# Nanobody design against a bacterial 2-dehydro-3-deoxy-phosphogluconate aldolase

Target sequence: MNPIFEKITNLKIIPVIKIEKSNATVPLGEALIKGGMQAIEITYRTDAAEKVINIVRKRFPDILLGAGTILTIDQVKSAMNAGAQFLQQYLLLLLD

Starting nanobody, numbered sequentially along the chain: EVQLVESGGGLVQAGGSLRLSCVASGITLSRNQNAWYRQPPGNERDWVATIIRSLPFYADSVKGRFTVSRDNAKNTLYLQMNSLEPEDTATYYCWDHKHAIWGQGTLVTVSS

Backbone model:
């Protein structure tokens, strides 16, 4: 068994999180950690996404943190600068 | 057995250049998302650059001075760093999203 695959397999669930208001971030993050979540993805479907990512990065530094629903280059920079470590569900137009 | 190994760090004077390499062993580097991060002394790890397939993205602080690239034949990620400033002093880390792994880091010190 590839050791990297074993590490990835230990991340059982990656919840995709839509947070309308950033003040909900810490209570939700604490609940997810209590539930055993080691990774989350924050959707860019709301204006709060950048701030939520930054709060999670600072408050829960051990979580593998991603950003999803990336439609623009500015959102890529926004997510990465805020602390995201991976991107998902991005438009192919960004890649070519 | 499976790891990312950064190299190319060292001491350089301001205005100088360095090329960092990150060689993957035991895995093939992701052709989708690889990144460089850096951790200045006493600070948190900050994003530097990401390559998604062939498209590079940069933090504003390094844009125009740093270039990320990937050589699939050599299973190696590169960071070309030009016009280095003392604020670029940090341990630089390679990241592979597909396998969720970090390298051990390579120290870059930029003296004034």
């Amino acid at each position: 068994m590839n050791p990297i695959f074993e590490k990835i397999t230990n991340l059982k669930i990656i919840p995709v999180i839509k947070i309308e208001k950033s003040n909900a971030t810490v209570p939700l993050g604490e609940a997810l950690i209590k539930g055993g979540m080691q990774a989350i993805e924050i959707t860019y479907r709301t204006d709060a996404a950048e701030k939520v990512i930054n709060i999670v990065r600072k408050r829960f530094p051990d979580i593998l943190l991603g950003a999803g629903t990336i439609l623009t280059i500015d959102q890529v920079k926004s997510a990465m600068n805020a602390g995201a470590q991976f991107l998902q569900q991005y438009l192919l137009l960004l890649l070519d | 057995e499976v790891q990312l190994v950064e190299s190319g760090g060292g001491l350089v004077q301001a205005g100088g250049s360095l090329r960092l390499s990150c060689v993957a062993s035991g895995i093939t580097l992701s052709r989708n998302q690889n990144a460089w991060y850096r951790q200045p002394p006493g600070n948190e790890r900050d994003w530097v650059a990401t390559i998604i397939r062939s498209l590079p993205f940069y933090a504003d602080s390094v844009k125009g001075r740093f270039t990320v690239s990937r050589d699939n034949a050599k299973n190696t990620l590169y960071l070309q760093m030009n016009s280095l400033e003392p604020e670029d002093t940090a341990t630089y880390y390679c990241w592979d999203h597909k396998h969720a792994i970090w390298g051990q880091g390579t120290l870059v010190t930029v003296s004034s």

All structures and effects on binding described here are computed predictions, not measurements.

## Round 1: p.Ile101Val

Binder Ile101, in CDR3, has no lasting contact with the target. Shortening it to valine is predicted to be neutral, and the starting sequence remains the working design.

Val101 makes no lasting contact either, which probably explains the indifference. The binder does settle a little differently, losing the hydrogen bond from its Asn32 to target Tyr90.

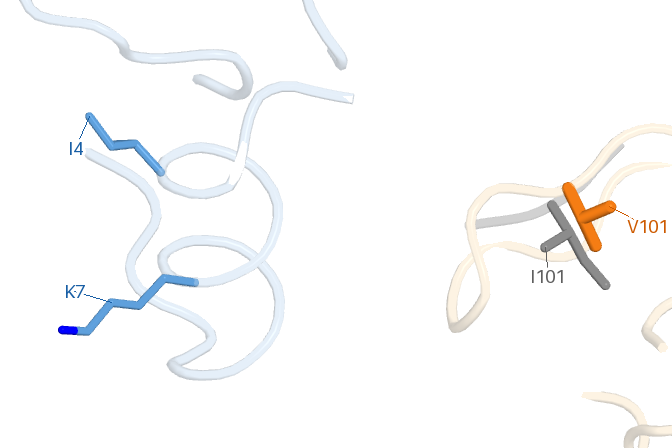
Close-up of p.Ile101Val with target Ile4 and Lys7, showing the old side chain in gray, the new one in orange and target residues in blue. These views use one predicted model apiece and draw its polar contacts as dashes; the description keeps to bonds found in a majority of the models.

## Round 2: p.Gln33Ile

Gln33, in the binder's CDR1, lies against target Leu87 and hydrogen-bonds to its backbone. The swap is predicted to be deleterious and is dropped.

No reliable binding arrangement emerges. Isoleucine's side chain cannot hydrogen-bond, so losing a polar anchor on the target strand is a plausible cause.

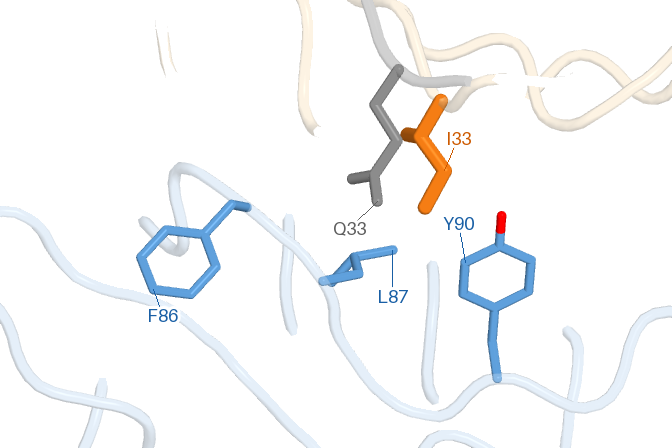
Close-up of p.Gln33Ile with target Phe86, Leu87 and Tyr90.

## Round 3: p.Thr50Ile

Binder Thr50, in CDR2, only grazes target Met80. Isoleucine here is predicted to be beneficial and enters the working design.

Ile50 rests properly against Met80, while binder Trp47 trades packing for a hydrogen bond with target Asn81. Isoleucine keeps threonine's branched shape but is longer and wholly nonpolar, which likely suits the methionine on this helix.

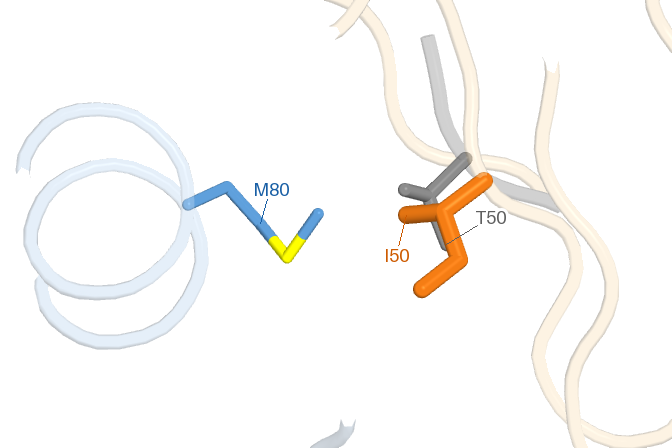
Close-up of p.Thr50Ile with target Met80.

## Round 4: p.Ile52Leu + p.Arg53Ile

In CDR2, binder Ile52 contacts target Leu87 and Tyr90, and Arg53 just brushes Tyr90. The pair is predicted to be beneficial, and both swaps are carried forward.

Leu52 keeps the same partners, while Ile53 lies against target Tyr90 and Leu94. Target Leu87 gains contact with binder Ile50 and loses its packing with Gln33. A more nonpolar loop probably matches this greasy patch better, though the credit cannot be divided.

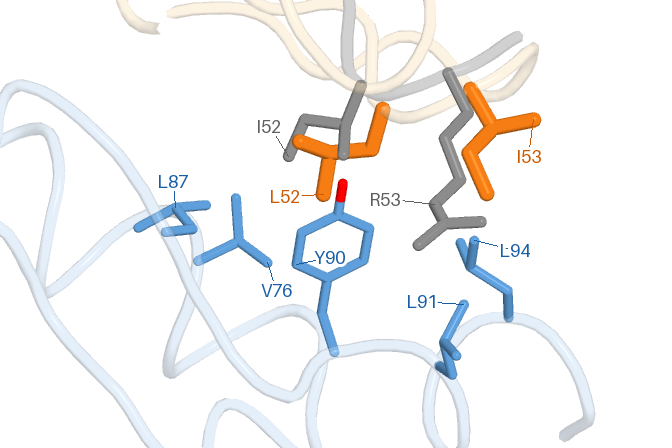
Close-up of p.Ile52Leu + p.Arg53Ile with target Val76, Leu87, Tyr90, Leu91 and Leu94.

## Round 5: p.Phe57Met

The binder's Phe57, in CDR2, covers Ile73 and Val76 on a target helix. Methionine is predicted to be deleterious, so phenylalanine stays.

Met57 reaches the same residues. Elsewhere, binder Ile50 loses target Leu87, and binder Gln33 shifts its packing from target Phe86 to Leu87 and Tyr90. A broad, rigid, nonpolar ring may cover the helix better than a flexible chain.

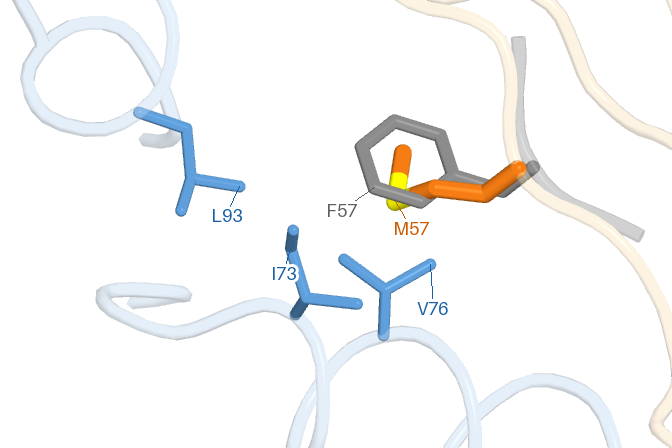
Close-up of p.Phe57Met with target Ile73, Val76 and Leu93.

## Round 6: p.Leu55Tyr + p.Phe57Met + p.Trp95Ile

Binder Leu55 touches target Leu94, and Phe57 covers Ile73 and Val76. Trp95, in CDR3, lies against target Leu64 and Gln85 and hydrogen-bonds to the Gln85 backbone. The predicted effect is strongly deleterious, and nothing is kept.

Tyr55 moves to target Leu92 and Leu95, Met57 adds Lys77, and Ile95 hardly reaches Gln85. Binder Asp60 loses its salt bridge to target Lys77. Removing tryptophan's large surface and hydrogen-bond donor may compound the cost of Met57.

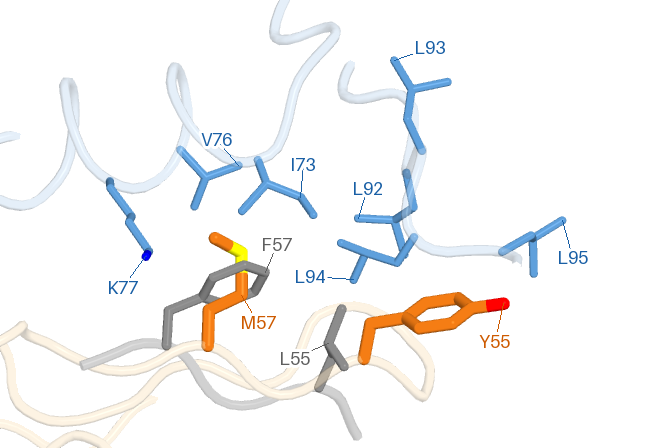
Close-up of p.Phe57Met + p.Leu55Tyr with target Ile73, Val76, Lys77 and Leu92 to Leu95.

## Round 7: p.Ile50Thr + p.Leu52Ile

Binder Ile50 contacts target Met80 and Leu87, while Leu52 contacts Leu87 and Tyr90. Restoring the starting residues is predicted to be strongly deleterious, and the working design stands.

The complex has no dependable predicted arrangement. Thr50 presumably gives up the gain of round 3, and Ile53 evidently cannot sustain the improvement without these neighbours.

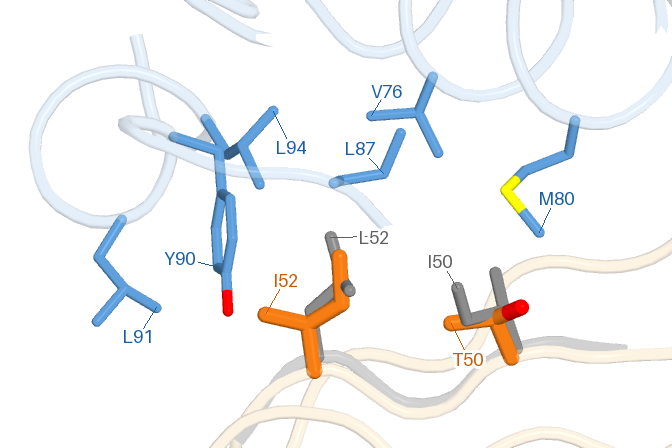
Close-up of p.Leu52Ile + p.Ile50Thr with target Val76, Met80, Leu87 and Tyr90.

## Round 8: p.Ile50Thr + p.Ile53Arg

Binder Ile50 sits against target Met80 and Leu87, and Ile53 against Tyr90 and Leu94. This reversion is predicted to be strongly deleterious and is set aside.

Thr50 only skims Met80, and Arg53 finds no stable partner. Binder Trp47 loses its bond to target Asn81, and binder Leu55 leaves target Leu94. Together with round 7, this suggests that the nonpolar CDR2 residues work as a group.

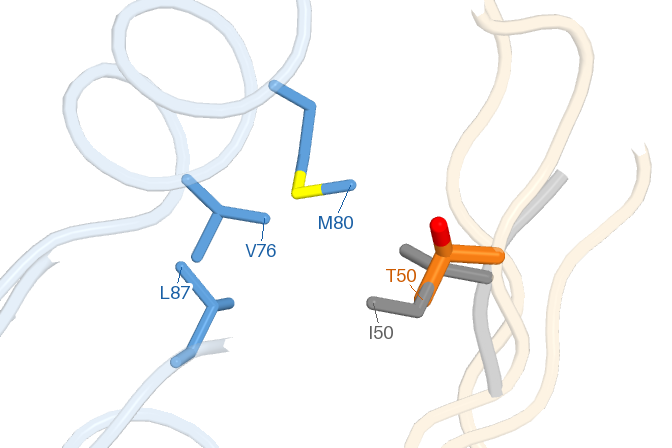
Close-up of p.Ile50Thr with target Val76, Met80 and Leu87.

## Round 9: p.Asn32Glu + p.Tyr58Glu + p.His97Pro

Binder Asn32 hydrogen-bonds through its backbone to target Tyr90, Tyr58 grazes Lys77, and His97 rests on Phe86. The combination is predicted to be beneficial, and all three swaps join the working design.

Each new residue keeps its predecessor's contact, and binder Ile50 loses target Leu87, so the contacts do not explain the gain. Proline might stiffen CDR3, or Glu58 might complement the charge of target Lys77, but neither is tested alone.

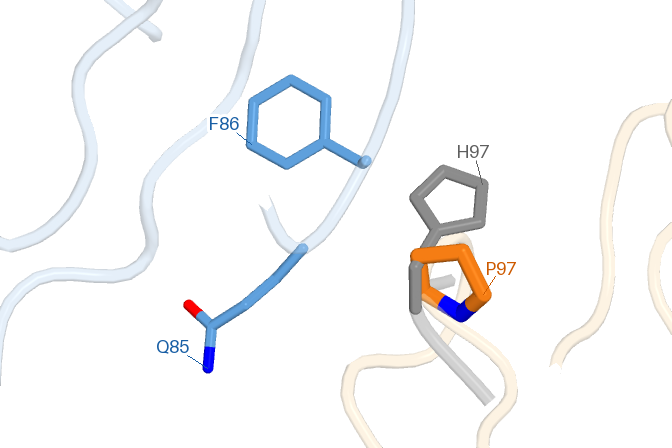
Close-up of p.His97Pro with target Gln85 and Phe86.

## Round 10: p.Glu32Asp + p.Leu52Tyr + p.Phe57Leu

Binder Glu32 makes the backbone bond to target Tyr90, Leu52 nestles among Val76, Leu87 and Tyr90, and Phe57 covers Ile73 and Val76. These swaps are predicted to be deleterious and are discarded.

The binder repositions, and Asp32 loses contact. Tyr52 exchanges target Tyr90 for Gln89, with which it hydrogen-bonds, while Leu57 keeps the old partners. The new bond apparently does not make up for the lost hold on Tyr90.

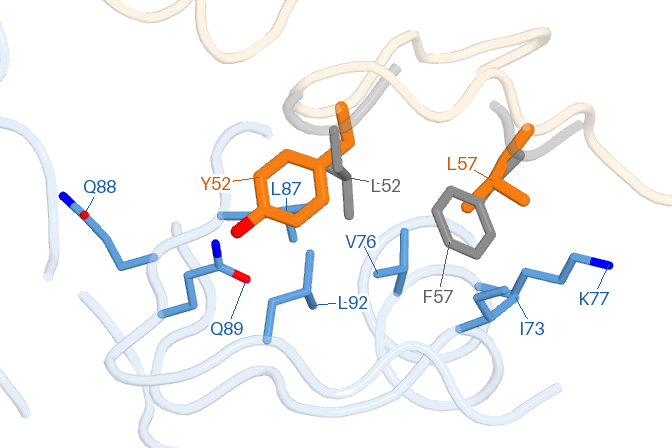
Close-up of p.Leu52Tyr + p.Phe57Leu with target Ile73, Val76, Leu87 and Gln89.

## Round 11: p.Gln33Leu + p.Ala100Tyr

Binder Gln33 touches target Phe86 and Leu87 and bonds to the Leu87 backbone, whereas Ala100, in CDR3, has no regular partner. A strongly deleterious effect is predicted, and neither swap is retained.

As in round 2, a nonpolar residue at binder position 33 comes with no trustworthy placement. The missing hydrogen bond is again a suspect, although the bulk of Tyr100 may contribute.

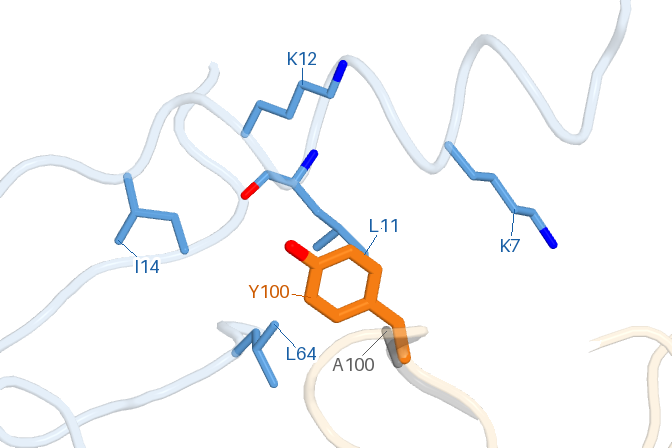
Close-up of p.Ala100Tyr, laid onto the earlier design's pose, with target Lys7, Leu11, Lys12, Ile14 and Leu64.

## Round 12: p.Glu32Lys + p.Gln33Arg + p.Leu55Tyr

Binder Glu32 bonds to target Tyr90, Gln33 holds Phe86 and Leu87, and Leu55 touches Leu94. The set is predicted to be strongly deleterious, leaving the working design unchanged.

Lys32 keeps the backbone bond. Arg33 hydrogen-bonds to the target's Leu87 backbone and to Gln88 but lacks glutamine's packing, and Tyr55 loses contact. Hydrogen bonds alone seem insufficient, with lost nonpolar contact and added positive charge both possible costs.

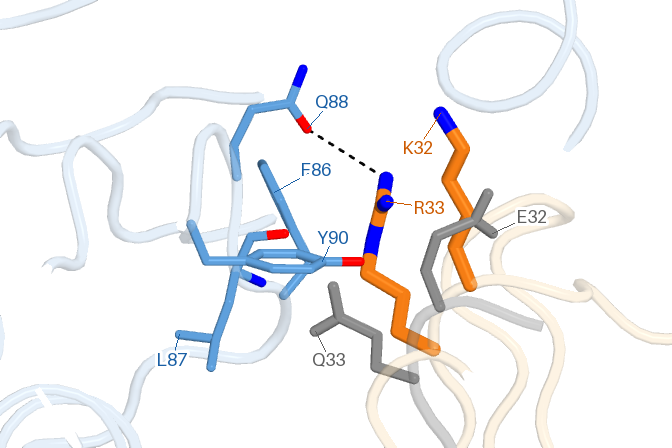
Close-up of p.Gln33Arg + p.Glu32Lys with target Phe86, Leu87, Gln88 and Tyr90.

## Round 13: p.Gln33Asp + p.Ile50Tyr

Binder Gln33 engages target Phe86 and Leu87, including the Leu87 backbone, and Ile50 lies against Met80. Changing both is predicted to be deleterious, so both stay as they are.

Tyr50 touches Met80 and Leu87 and takes over the backbone bond. Asp33 bonds to target Tyr90, which loses its link to binder Glu32. The rebuilt network may fit less well because the shorter aspartate leaves the strand.

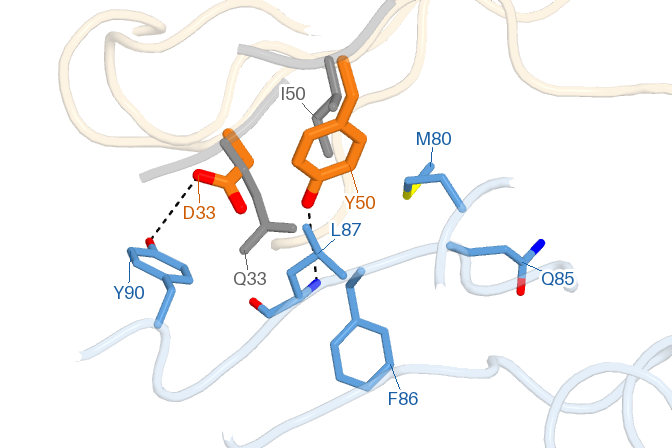
Close-up of p.Ile50Tyr + p.Gln33Asp with target Met80, Phe86, Leu87 and Tyr90.

## Round 14: p.Glu32Gly + p.Leu52Gly

Binder Glu32 and Leu52 both meet target Tyr90, and Leu52 also contacts Val76 and Leu87. The glycines are predicted to be deleterious and are not adopted.

Gly32 loses contact and Gly52 scarcely reaches Tyr90, though binder Ile50 regains target Leu87. Removing the leucine probably leaves a nonpolar gap, and glycine may loosen both loops.

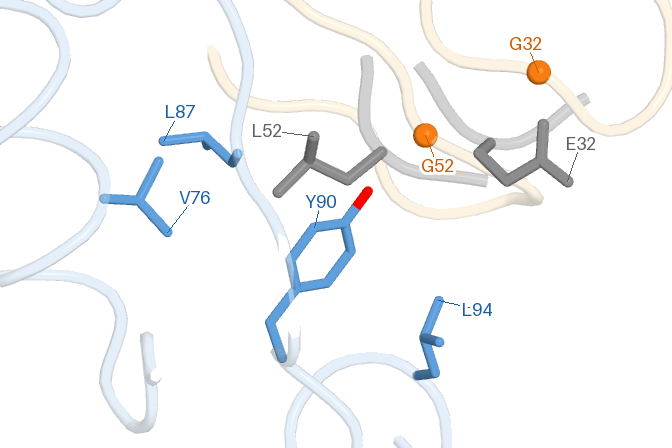
Close-up of p.Leu52Gly + p.Glu32Gly with target Val76, Leu87, Tyr90 and Leu94.

## Round 15: p.Glu58Leu + p.Lys98Leu

Binder Glu58 only brushes target Lys77, and Lys98 has no consistent partner. The prediction is neutral, and the working design is kept.

The leucines are just as peripheral, although the binder moves and its Ile50 picks up target Leu87. Added hydrophobicity seems to offer little without a surface to cover. The result also weakens the idea that Glu58's charge drove round 9.

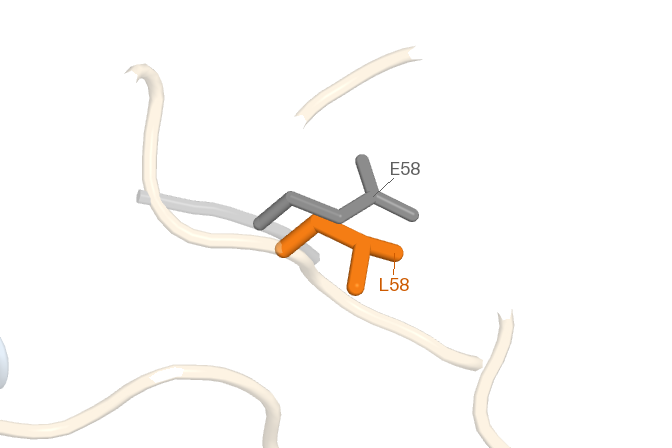
Close-up of p.Glu58Leu, with no target residue near enough to be drawn.

## Round 16: p.Leu52Tyr

Binder Leu52 sits among target Val76, Leu87 and Tyr90. On its own, tyrosine is predicted to be deleterious, and leucine remains.

Tyr52 keeps Leu87 and reaches Gln89 but gives up Val76 and Tyr90. The binder is displaced, and its Glu32 loses the bond to target Tyr90. The ring is probably too bulky here, which could also account for round 10.

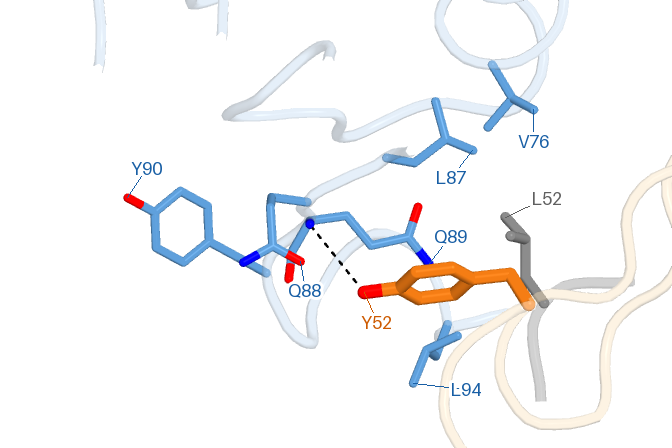
Close-up of p.Leu52Tyr with target Val76, Leu87, Gln89 and Tyr90.

## Round 17: p.Leu52Ile + p.Pro97Tyr + p.Ala100Leu

Binder Leu52 contacts target Val76, Leu87 and Tyr90, Pro97 rests on Phe86, and Ala100 is unengaged. Together the swaps are predicted to be strongly deleterious, and none is kept.

Tyr97 adds a hydrogen bond to target Gln88, and Leu100 reaches Leu64, but Ile52 loses Leu87. Binder Glu32, Gln33 and Trp95 also lose their respective contacts with target Tyr90, Phe86 and Gln85, apart from the Trp95 hydrogen bond. New CDR3 contacts appear to come at the expense of established ones.

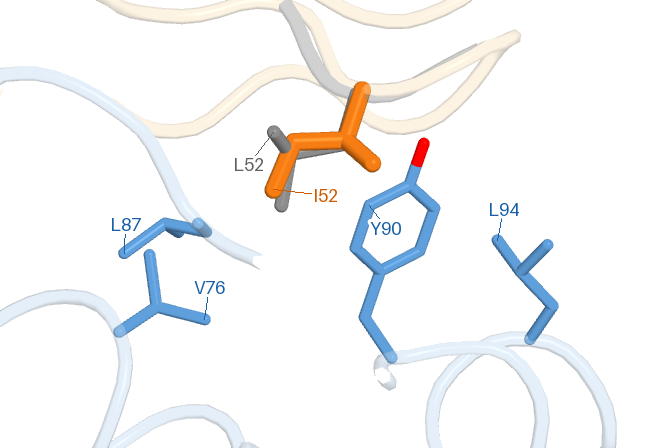
Close-up of p.Leu52Ile with target Val76, Leu87, Tyr90 and Leu94.

## Round 18: p.Ile50Met

Binder Ile50 lies against target Met80. The swap is predicted to be deleterious, so isoleucine is retained.

Met50 reaches both Met80 and Leu87, but binder Leu52 loses Leu87. The hydrogen bonds from binder Glu32 to target Tyr90 and from binder Trp47 to target Asn81 also disappear. The longer chain may intrude on its neighbours' space.

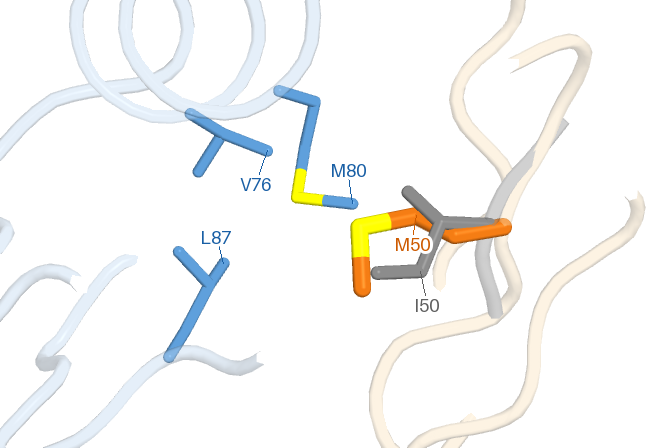
Close-up of p.Ile50Met with target Val76, Met80 and Leu87.

## Round 19: p.Leu52Phe + p.Phe57His + p.Trp95Phe

Binder Leu52 contacts target Val76, Leu87 and Tyr90, and Phe57 covers Ile73 and Val76. Trp95 touches target Leu64 and Gln85 and bonds to the Gln85 backbone. The predicted outcome is deleterious, and the working design stands.

Phe52 loses Val76. His57 keeps its partners and also touches and hydrogen-bonds to target Tyr90, which loses binder Glu32. Phe95 preserves the packing but has no donor for the backbone bond. Any of these changes could be responsible.

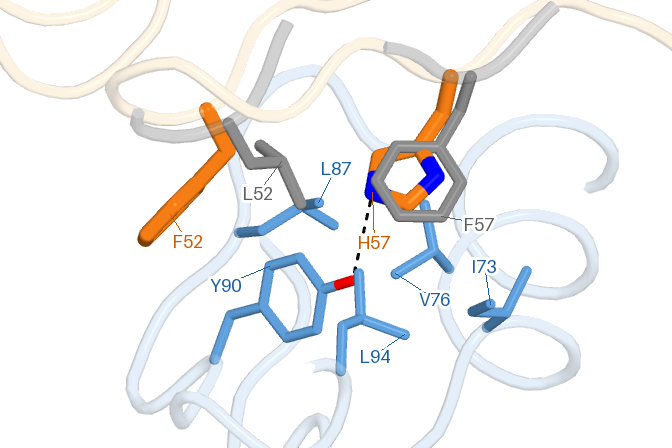
Close-up of p.Leu52Phe + p.Phe57His with target Ile73, Val76, Leu87 and Tyr90.

## The final design and what the target wants

The best design comes from round 9 and carries p.Asn32Glu + p.Thr50Ile + p.Ile52Leu + p.Arg53Ile + p.Tyr58Glu + p.His97Pro. It is predicted to be far better than the start, with moderate confidence in the modelled interface.

Final sequence: EVQLVESGGGLVQAGGSLRLSCVASGITLSREQNAWYRQPPGNERDWVAIILISLPFEADSVKGRFTVSRDNAKNTLYLQMNSLEPEDTATYYCWDPKHAIWGQGTLVTVSS

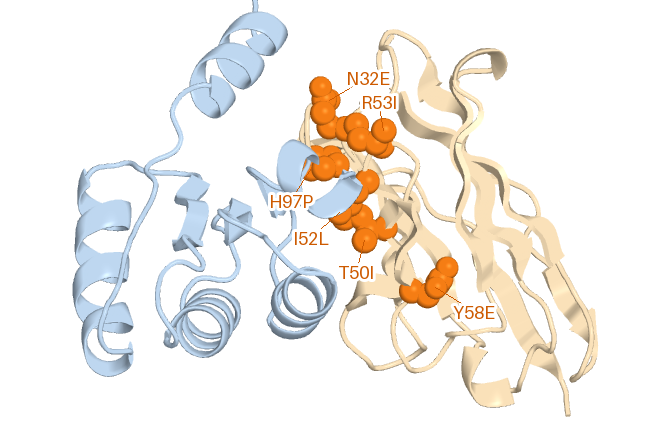
The final complex, with the target in pale blue, the binder in pale orange and side chains that differ from the start as orange spheres.

The predictions favor a closely fitted nonpolar CDR2. That means binder Ile50 against target Met80, Leu52 among Val76, Leu87 and Tyr90, and Phe57 over Ile73 and Val76, with Leu55 reaching Leu94. Size and shape matter, since Thr50, Met50, Tyr52 and Met57 each fare worse in single-swap comparisons. Binder Ile53 belongs to a beneficial pair, though its contacts do not persist in the final model.

Along the target's strand and the adjoining loop, the predictions favor side chains that both pack and hydrogen-bond to the backbone: binder Gln33 at target Leu87, and binder Trp95 at target Gln85. Every variant replacing either fares worse, though only p.Gln33Ile is tested alone. Supporting hydrogen bonds join binder Tyr37 to the target's Ala84 backbone, binder Trp47 to target Asn81, and the binder's Glu32 backbone to target Tyr90. Binder Pro97 covers target Phe86. Binder Lys63 remains near the like-charged target Lys77, and no round tests changing it.

The predictions argue against nonpolar residues at binder position 33, rings or glycine at 52, and new contacts that displace existing ones. They show no gain from the aliphatic swaps at peripheral positions 58, 98 and 101.